# Refining a minibinder against a Spirochaetales nucleotidyltransferase

The target is a nucleotidyltransferase from Spirochaetales, possibly a single domain of the full protein.

Target sequence: MEERLTLLRQQCVAAIEDFERALSYNFASLDSELLDILRNGQAQKFEFTVEICWKTLKEFIFKTHGFDLISPKAVIKKYFELGYLNYEELDRFLHALDIRNSFSHIYNKAVFLELYNQIITYKGFFPQILKKMD

Its binding site is largely helical, with loops alongside, and mixes hydrophobic, polar and charged side chains. The binder is an 80-residue minibinder with four helices.

Starting binder: DDDEEREDERRRRRDDDDDDDLEDYEYEQIFRFMSESQIAKLFRIVDNGEPSQIDAPIFDFLREILDAVERAMRRRARRR

The two are predicted to dock like this:
């Protein structure tokens, strides 16, 4: 159990660093096909980061507090209830889960770009959330 | 019913090899939004060493994406 949380946390740190690095790039003067490829890659890193973050928090809550929660939103709400998040952080993370869930239904570039524009506003957010576990 | 079976399957896999499952999630999303034309362009830039005005960190990111696309193509071929 302790080993699993340690591994998940290491994966979560790596995913967050990868996502933050991907958001730091300047895509100026790239053609539209390359921009689409790069934005898709950034969105993929966001989706993976959201996934590993809530799974890491689930394991943390189970080990530290004994709650075995199933859904991602239940995990984030419990993390807030236990005092680890303020209201703004809760709202932001619930929104990140909604964005992740929306990707399974995207068949249109315009809808993708709307979600992408929301994704890039998450720069700095996940490092802040992870530090709450100490 | 089908949703419950998928949720149960996800929980069982959570205890096994999450690294392999997470890689599968990555490549499925990348493949969904890339055309054959974009994939061909990615191969030409990354594999052929075409001179580019692309900054080294961005080029490395494109290489990472190509690696993920190649994994997705191999996995798709095995399913057929």
């Amino acid at each position: 159990m302790e080993e699993r949380l340690t591994l998940l946390r290491q994966q979560c740190v790596a995913a967050i660093e990868d996502f933050e690095r991907a958001l730091s790039y300047n895509f100026a003067s790239l053609d539209s096909e390359l921009l689409d490829i790069l934005r898709n890659g950034q969105a993929q890193k966001f989706e993976f980061t959201v996934e590993i973050c809530w799974k890491t928090l689930k394991e943390f809550i189970f080990k530290t507090h004994g709650f075995d929660l199933i859904s991602p939103k239940a995990v984030i709400k419990k993390y807030f209830e236990l005092g680890y998040l303020n209201y703004e952080e809760l709202d932001r993370f619930l929104h990140a889960l909604d964005i992740r869930n929306s990707f399974s239904h995207i068949y249109n570039k315009a809808v993708f770009l709307e979600l992408y524009n929301q994704i890039i506003t998450y720069k700095g957010f996940f490092p802040q959330i992870l530090k709450k576990m100490d | 019913d089908d949703d419950e079976e998928r949720e149960d399957e996800r929980r069982r896999r959570r205890d096994d090899d999450d690294d392999d499952d997470l890689e599968d999630y990555e490549y499925e999303q990348i493949f969904r939004f890339m055309s054959e034309s974009q994939i061909a362009k990615l191969f030409r830039i990354v594999d052929n060493g075409e001179p580019s005005q692309i900054d080294a960190p961005i080029f490395d990111f494109l290489r990472e994406i190509l690696d993920a696309v190649e994994r997705a193509m191999r996995r798709r071929a095995r399913r057929r």

All structures and effects on binding described here are computed, not measured. Mutations always refer to the binder, and each variant is built on and compared with the current lead, initially the starting design.

## Helix 4 and the helix 2 contacts

Under Arg11→Trp and Phe61→Lys, the interface is predicted to become far weaker. No reliable pose emerges. Arg11 has no steady contact, whereas Phe61 packs against target Ala22, Tyr25, Leu38, Gly41, Gln42 and Lys45, so replacing its ring with a charge is the likelier cause.

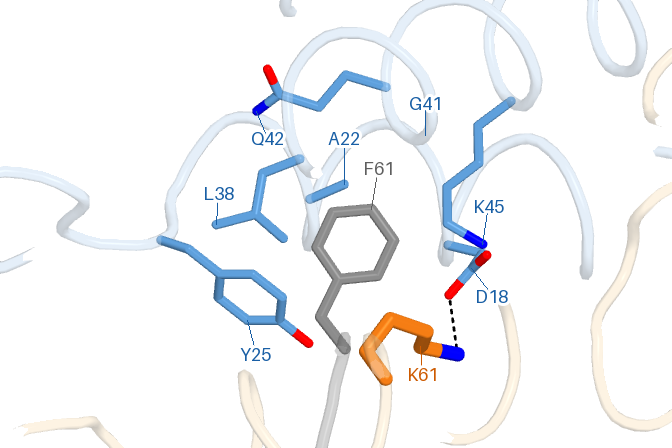
Phe61→Lys near target Ala22, Tyr25, Leu38 and Lys45, with the old side chain gray, the new one orange and target residues blue. Each close-up shows one of several predicted models, with close polar atoms joined by dashes; the text follows the consensus of the predictions, so the two can differ.

The Ile58→Ser and Glu64→Tyr mutations compromise predicted affinity. Ile58 rests on target Tyr25, Phe27 and Leu38, which the small, polar serine only grazes. Tyr64 trades a salt bridge to target Lys45 for a hydrogen bond and packing. Either change could be costly.

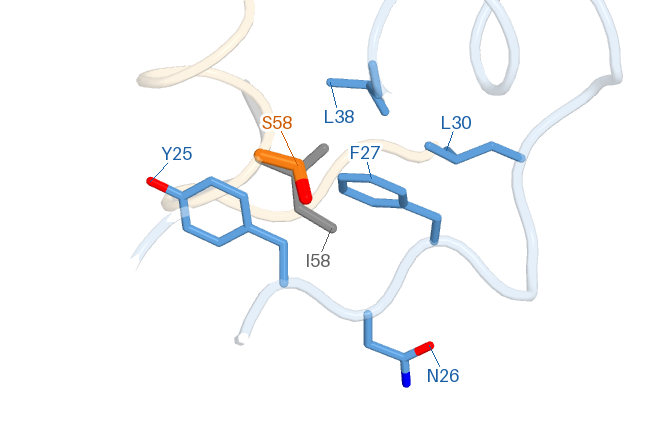
Ile58→Ser near target Tyr25, Phe27 and Leu38.

For Gln29→Tyr with Arg32→Ser, the computed binding call is about unchanged. The pose shifts, position 29 moves from target Glu47 to Ile106, and Ser32 loses arginine's hydrogen bond to the target Phe103 backbone. That bond seems dispensable or compensated.

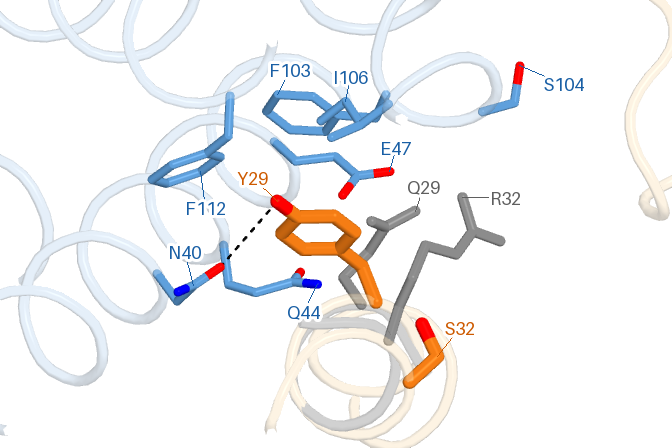
Gln29→Tyr and Arg32→Ser near target Glu47, Phe103 and Ile106.

The predicted effect of Tyr25→Gln and Phe61→Gln on binding is negative. Binder position 25 has no steady contact either way. In a shifted pose, Gln61 keeps target Ala22, Tyr25 and Leu38 but loses Gly41, Gln42 and Lys45, again suggesting that a broad hydrophobic ring suits this spot.

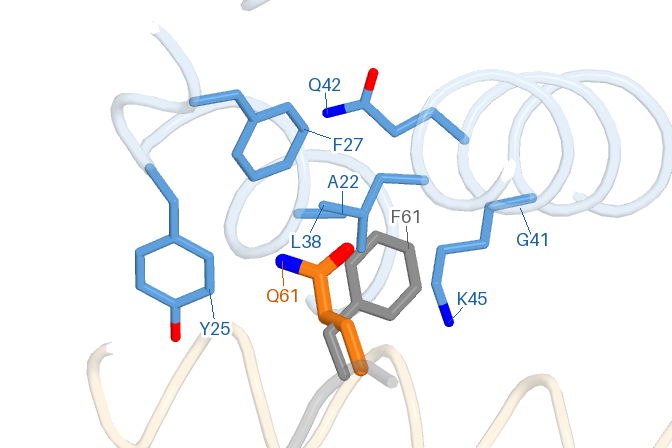
Phe61→Gln near target Tyr25, Leu38, Gln42 and Lys45.

With Glu26→Leu and Lys41→Tyr, interaction with the target is expected to be essentially unaffected. The pose shifts, and position 26 moves from target Gln44 to Glu47 and Phe48. Tyr41 gives up salt bridges to target Asp31 and Glu33 but packs on both and hydrogen-bonds to Asp31, perhaps offsetting the loss.

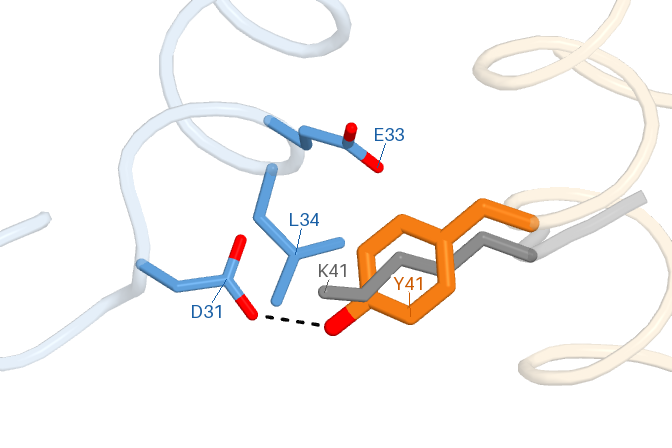
Lys41→Tyr near target Asp31, Glu33 and Leu34.

With Phe33→Ser and Pro57→Phe, modelled affinity probably sinks far below the current lead's. The complex cannot be placed with confidence. Serine is probably too short to replace Phe33 against target Asn40, Ile106 and Phe112, while a bulky ring may not fit where Pro57 meets target Tyr25.

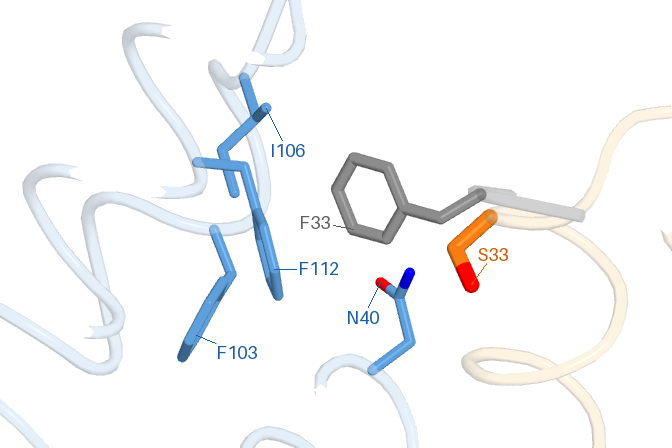
Phe33→Ser near target Asn40, Ile106 and Phe112.

Under Ile30→Leu and Ile65→Ala, the modelled interface becomes far weaker. Again there is no dependable pose. The first mutation only reshapes the side chain lying on target Gln44. The second removes much of the one covering target Ile37, Leu38 and Gly41, plausibly leaving a gap.

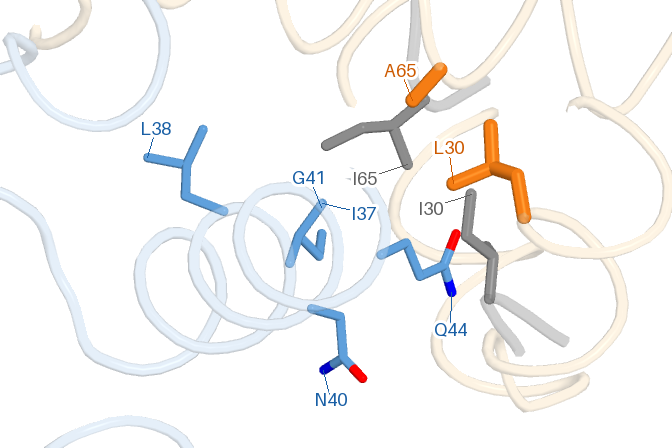
Ile65→Ala and Ile30→Leu near target Ile37, Leu38, Gly41 and Gln44.

## Charged and polar contacts of helices 1 to 3

The Arg14→His and Arg32→Lys mutations spare predicted affinity. His14 ends a close approach between like charges at target Arg4, with no evident benefit. Lys32 still donates a backbone hydrogen bond, now to target Ser104 instead of Phe103.

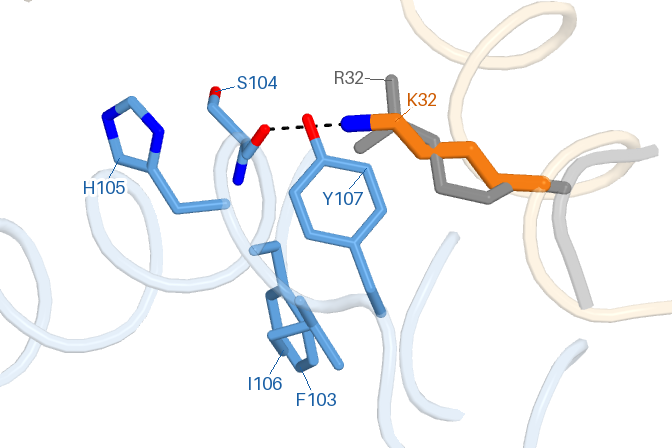
Arg32→Lys near target Phe103 and Ser104.

For Tyr27→Glu with Phe33→Arg, the computed binding call is greatly improved. Position 27 has no steady contact before or after. Arg33 keeps the packing on target Phe112, hydrogen-bonds to Asn40 and forms a salt bridge with Glu47, so its long, charged side chain appears to suit this mixed surface. The pose shifts, adding hydrogen bonds from binder Tyr25, Ile30 and Arg32. Neither mutation is tested alone, and both carry forward in the new lead.

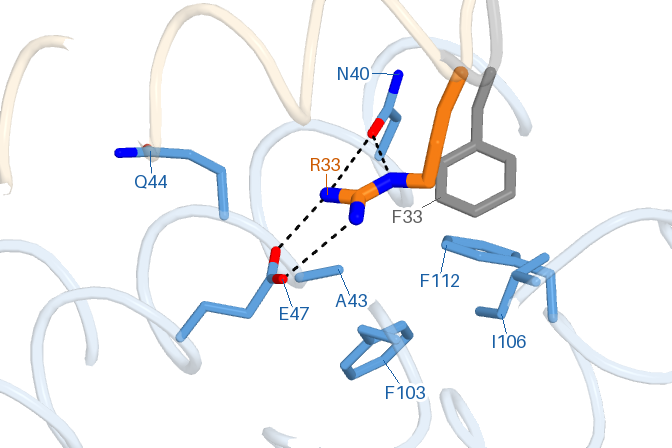
Phe33→Arg near target Asn40, Glu47 and Phe112.

The predicted effect of Arg13→Val and Asp15→Tyr is neutral. Neither original residue has a steady contact, nor does Val13. Tyr15 reaches target Glu51 and hydrogen-bonds to Arg100, a reminder that new contacts need not pay off.

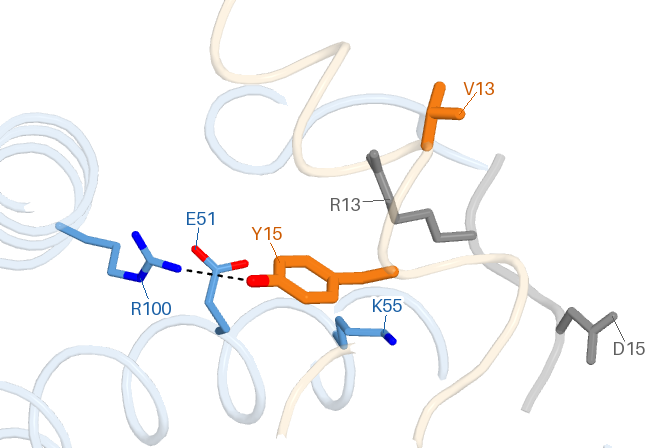
Asp15→Tyr and Arg13→Val near target Glu51 and Arg100, with the old binder laid onto the new pose.

With Arg10→Ile and Arg33→Lys, interaction is predicted to be disfavoured. Position 10 stays without steady contact. Lys33 retains the salt bridge to target Glu47 and bonds to the Phe103 backbone, but loses Asn40 and Phe112, and neighbouring hydrogen bonds disappear. Arginine's flat, branched tip probably offers more here than charge alone.

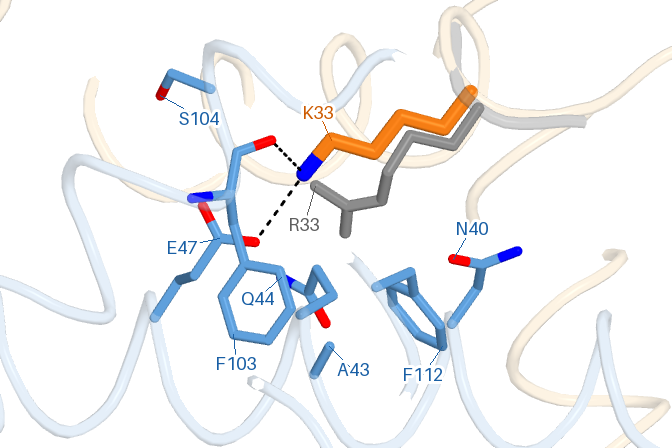
Arg33→Lys near target Asn40, Glu47, Phe103 and Phe112.

With Glu5→Ala and Glu9→Gln, computed affinity probably stays level with the current lead's. Glu5 has no steady contact in this lead, and Glu9 only brushes target Ile70, Ser71 and Pro72. Neither replacement engages the target, so little seems at stake.

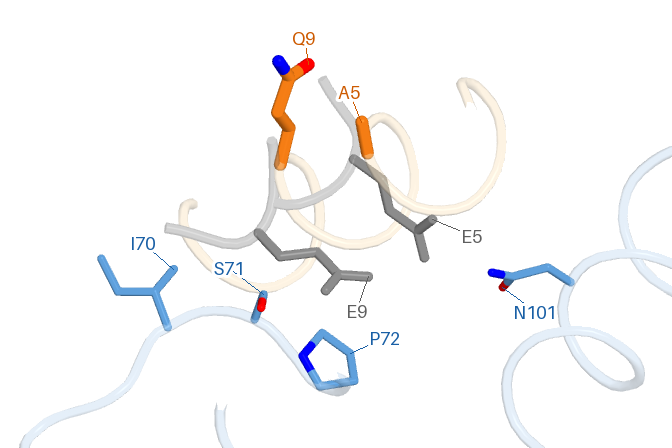
Glu9→Gln and Glu5→Ala near target Ile70, Ser71 and Pro72.

Under Ile30→Leu and Lys41→Arg, the interface is predicted to become stronger. Leu30 still packs on target Asn40 and Gln44, though the backbone hydrogen bond to Asn40 goes. Arg41 preserves the salt bridges to target Asp31 and Glu33 and packs on Ile37 instead of Leu34, while binder Glu23 gains a hydrogen bond to target Gln44. Credit cannot be divided, and both mutations enter the current lead. Leucine's acceptance here points to Ile65→Ala as the earlier problem, albeit in a different background.

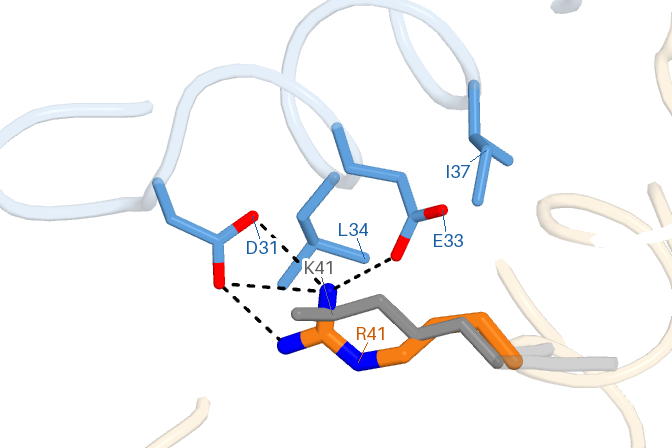
Lys41→Arg near target Asp31, Glu33, Leu34 and Ile37.

## The start of helix 4 and the binder's amino terminus

The Pro57→Gly and Ile58→Thr mutations leave predicted affinity about intact. Both loosen contact with target Tyr25, but Thr58 still packs on Phe27 and Leu38. Threonine's branching and methyl group may preserve what serine could not.

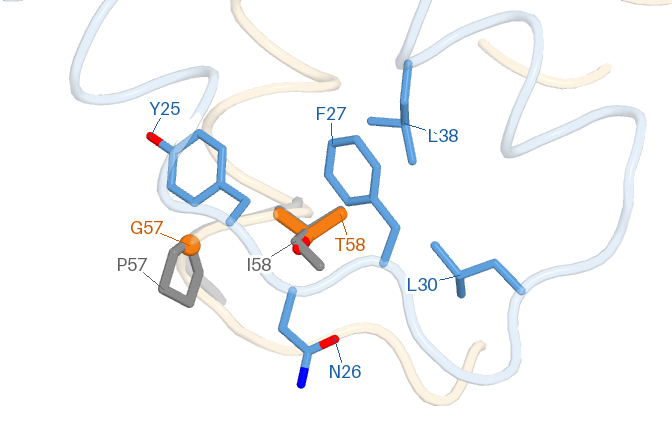
Ile58→Thr and Pro57→Gly near target Tyr25, Phe27 and Leu38.

For Glu4→Met with Pro57→Gly, the computed call is again little changed. Met4 packs on target Asp98 and Asn101, whereas glutamate only skims Lys73 and Asn101. Gly57 again scarcely reaches target Tyr25, suggesting that proline's contact is minor.

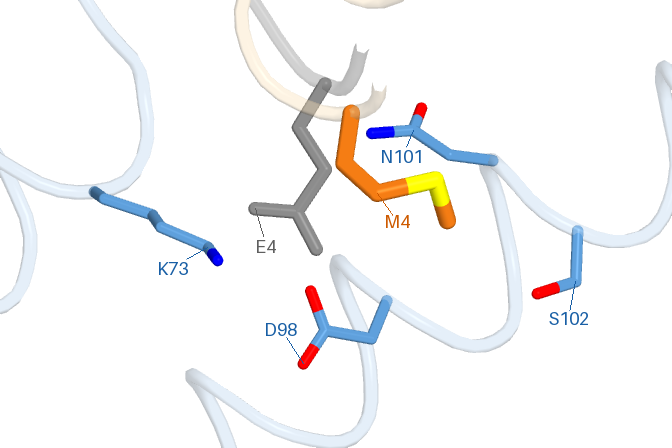
Glu4→Met near target Lys73, Asp98 and Asn101.

## Around target Ile37, Gly41 and Gln44

The predicted effect of Arg12→Met and Met34→Trp is strongly negative. Position 12 has no steady contact either way. Met34 rests on target Ile37, while Trp34 also bonds to its backbone and reaches Asn40 and Gly41. However, the pose shifts and binder Glu23 loses target Gln44 and Phe48, so the large ring may push helix 2 out of place.

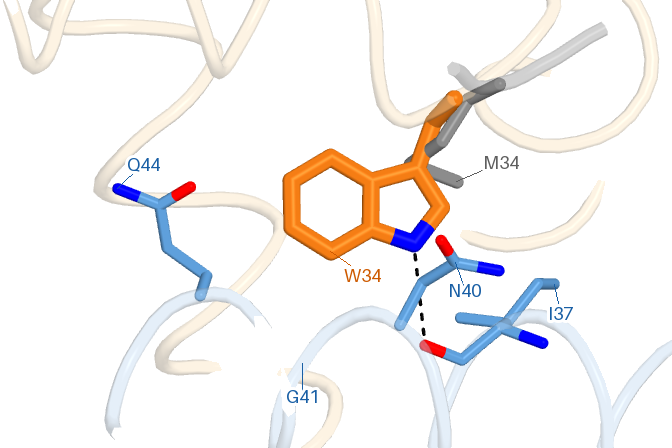
Met34→Trp near target Ile37, Asn40 and Gly41.

With Asp19→Ala and Glu26→Ala, modelled interaction is largely unaffected. Ala19 gains packing on target Gln11. Ala26 keeps target Gln44 and Phe48 and loses Glu47, but also escapes the like charge of Glu51, so gains and losses may cancel.

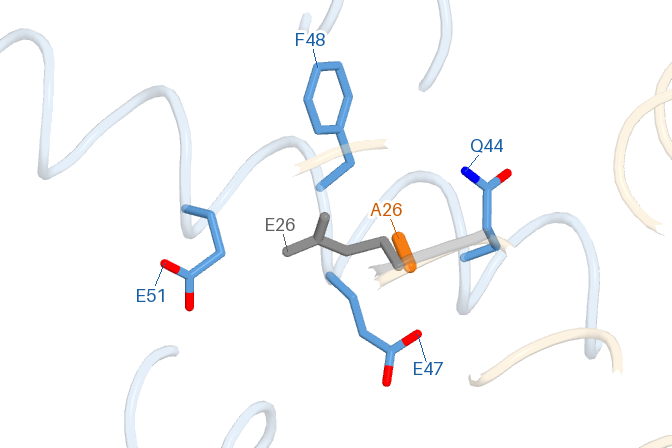
Glu26→Ala near target Gln44, Glu47, Phe48 and Glu51.

With Tyr25→Asp and Glu26→Ala, predicted affinity probably stays near the current lead's. Binder Tyr25 now only grazes target Ser104, and Asp25 has no steady contact. Ala26 behaves as before, supporting the view that glutamate is unnecessary there.

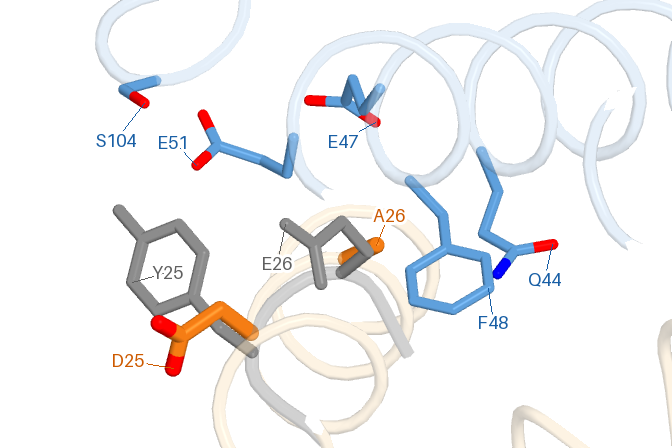
Glu26→Ala and Tyr25→Asp near target Gln44, Phe48 and Ser104.

Under Arg32→Gln and Ile65→Trp, the interface is expected to become far weaker. Gln32 loses backbone hydrogen bonds to target Phe103 and Ser104 and packing on Tyr107. Trp65 leaves target Ile37 and Leu38, lying instead on Gly41, Gln44 and Lys45. Since the earlier Ser32 variant held level, a poor fit of tryptophan is the likelier cause, though Arg32 has more to lose in this lead.

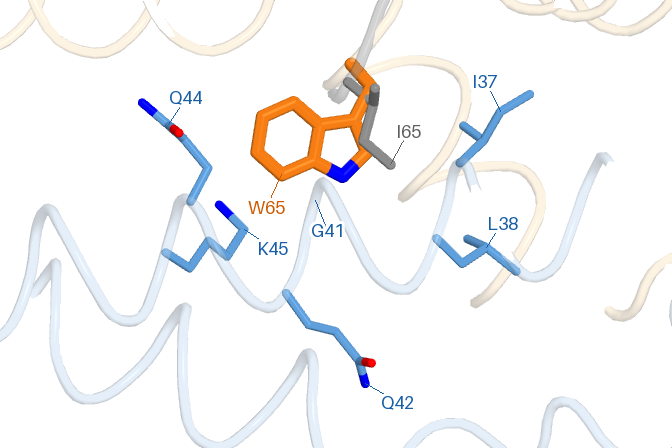
Ile65→Trp near target Ile37, Leu38, Gly41, Gln44 and Lys45.

## What the target wants

The best design carries Tyr27→Glu, Ile30→Leu, Phe33→Arg and Lys41→Arg. It is predicted to bind far better than the starting design, with a confidently modelled interface.

Final binder: DDDEEREDERRRRRDDDDDDDLEDYEEEQLFRRMSESQIARLFRIVDNGEPSQIDAPIFDFLREILDAVERAMRRRARRR

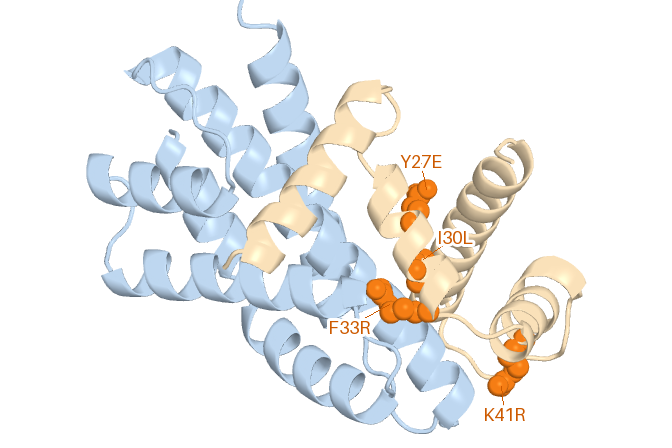
The final complex, with the target pale blue, the binder pale orange and side chains that differ from the start as orange spheres.

The predictions favour a hydrophobic helix 4 against the target surface formed by Tyr25, Phe27, Ile37, Leu38 and Gly41. That means phenylalanine at binder position 61, a medium aliphatic residue such as isoleucine at 65, and a branched side chain at 58.

Beside this core, they favour binder Arg33 spanning target Asn40, Glu47 and Phe112, Leu30 over target Asn40 and Gln44, and Arg41 facing the acidic target pair Asp31 and Glu33. Binder positions 25 and 26, and most of those sampled in helix 1, appear tolerant.

Because mutations come in pairs, the cautions are inferences. The predictions argue against lysine or glutamine at 61, alanine or tryptophan at 65, serine or lysine at 33, and tryptophan at 34, and less clearly against serine at 58 and phenylalanine at 57. Overall, they favour side chains matched in size and chemistry to the local surface over those that simply touch more of it.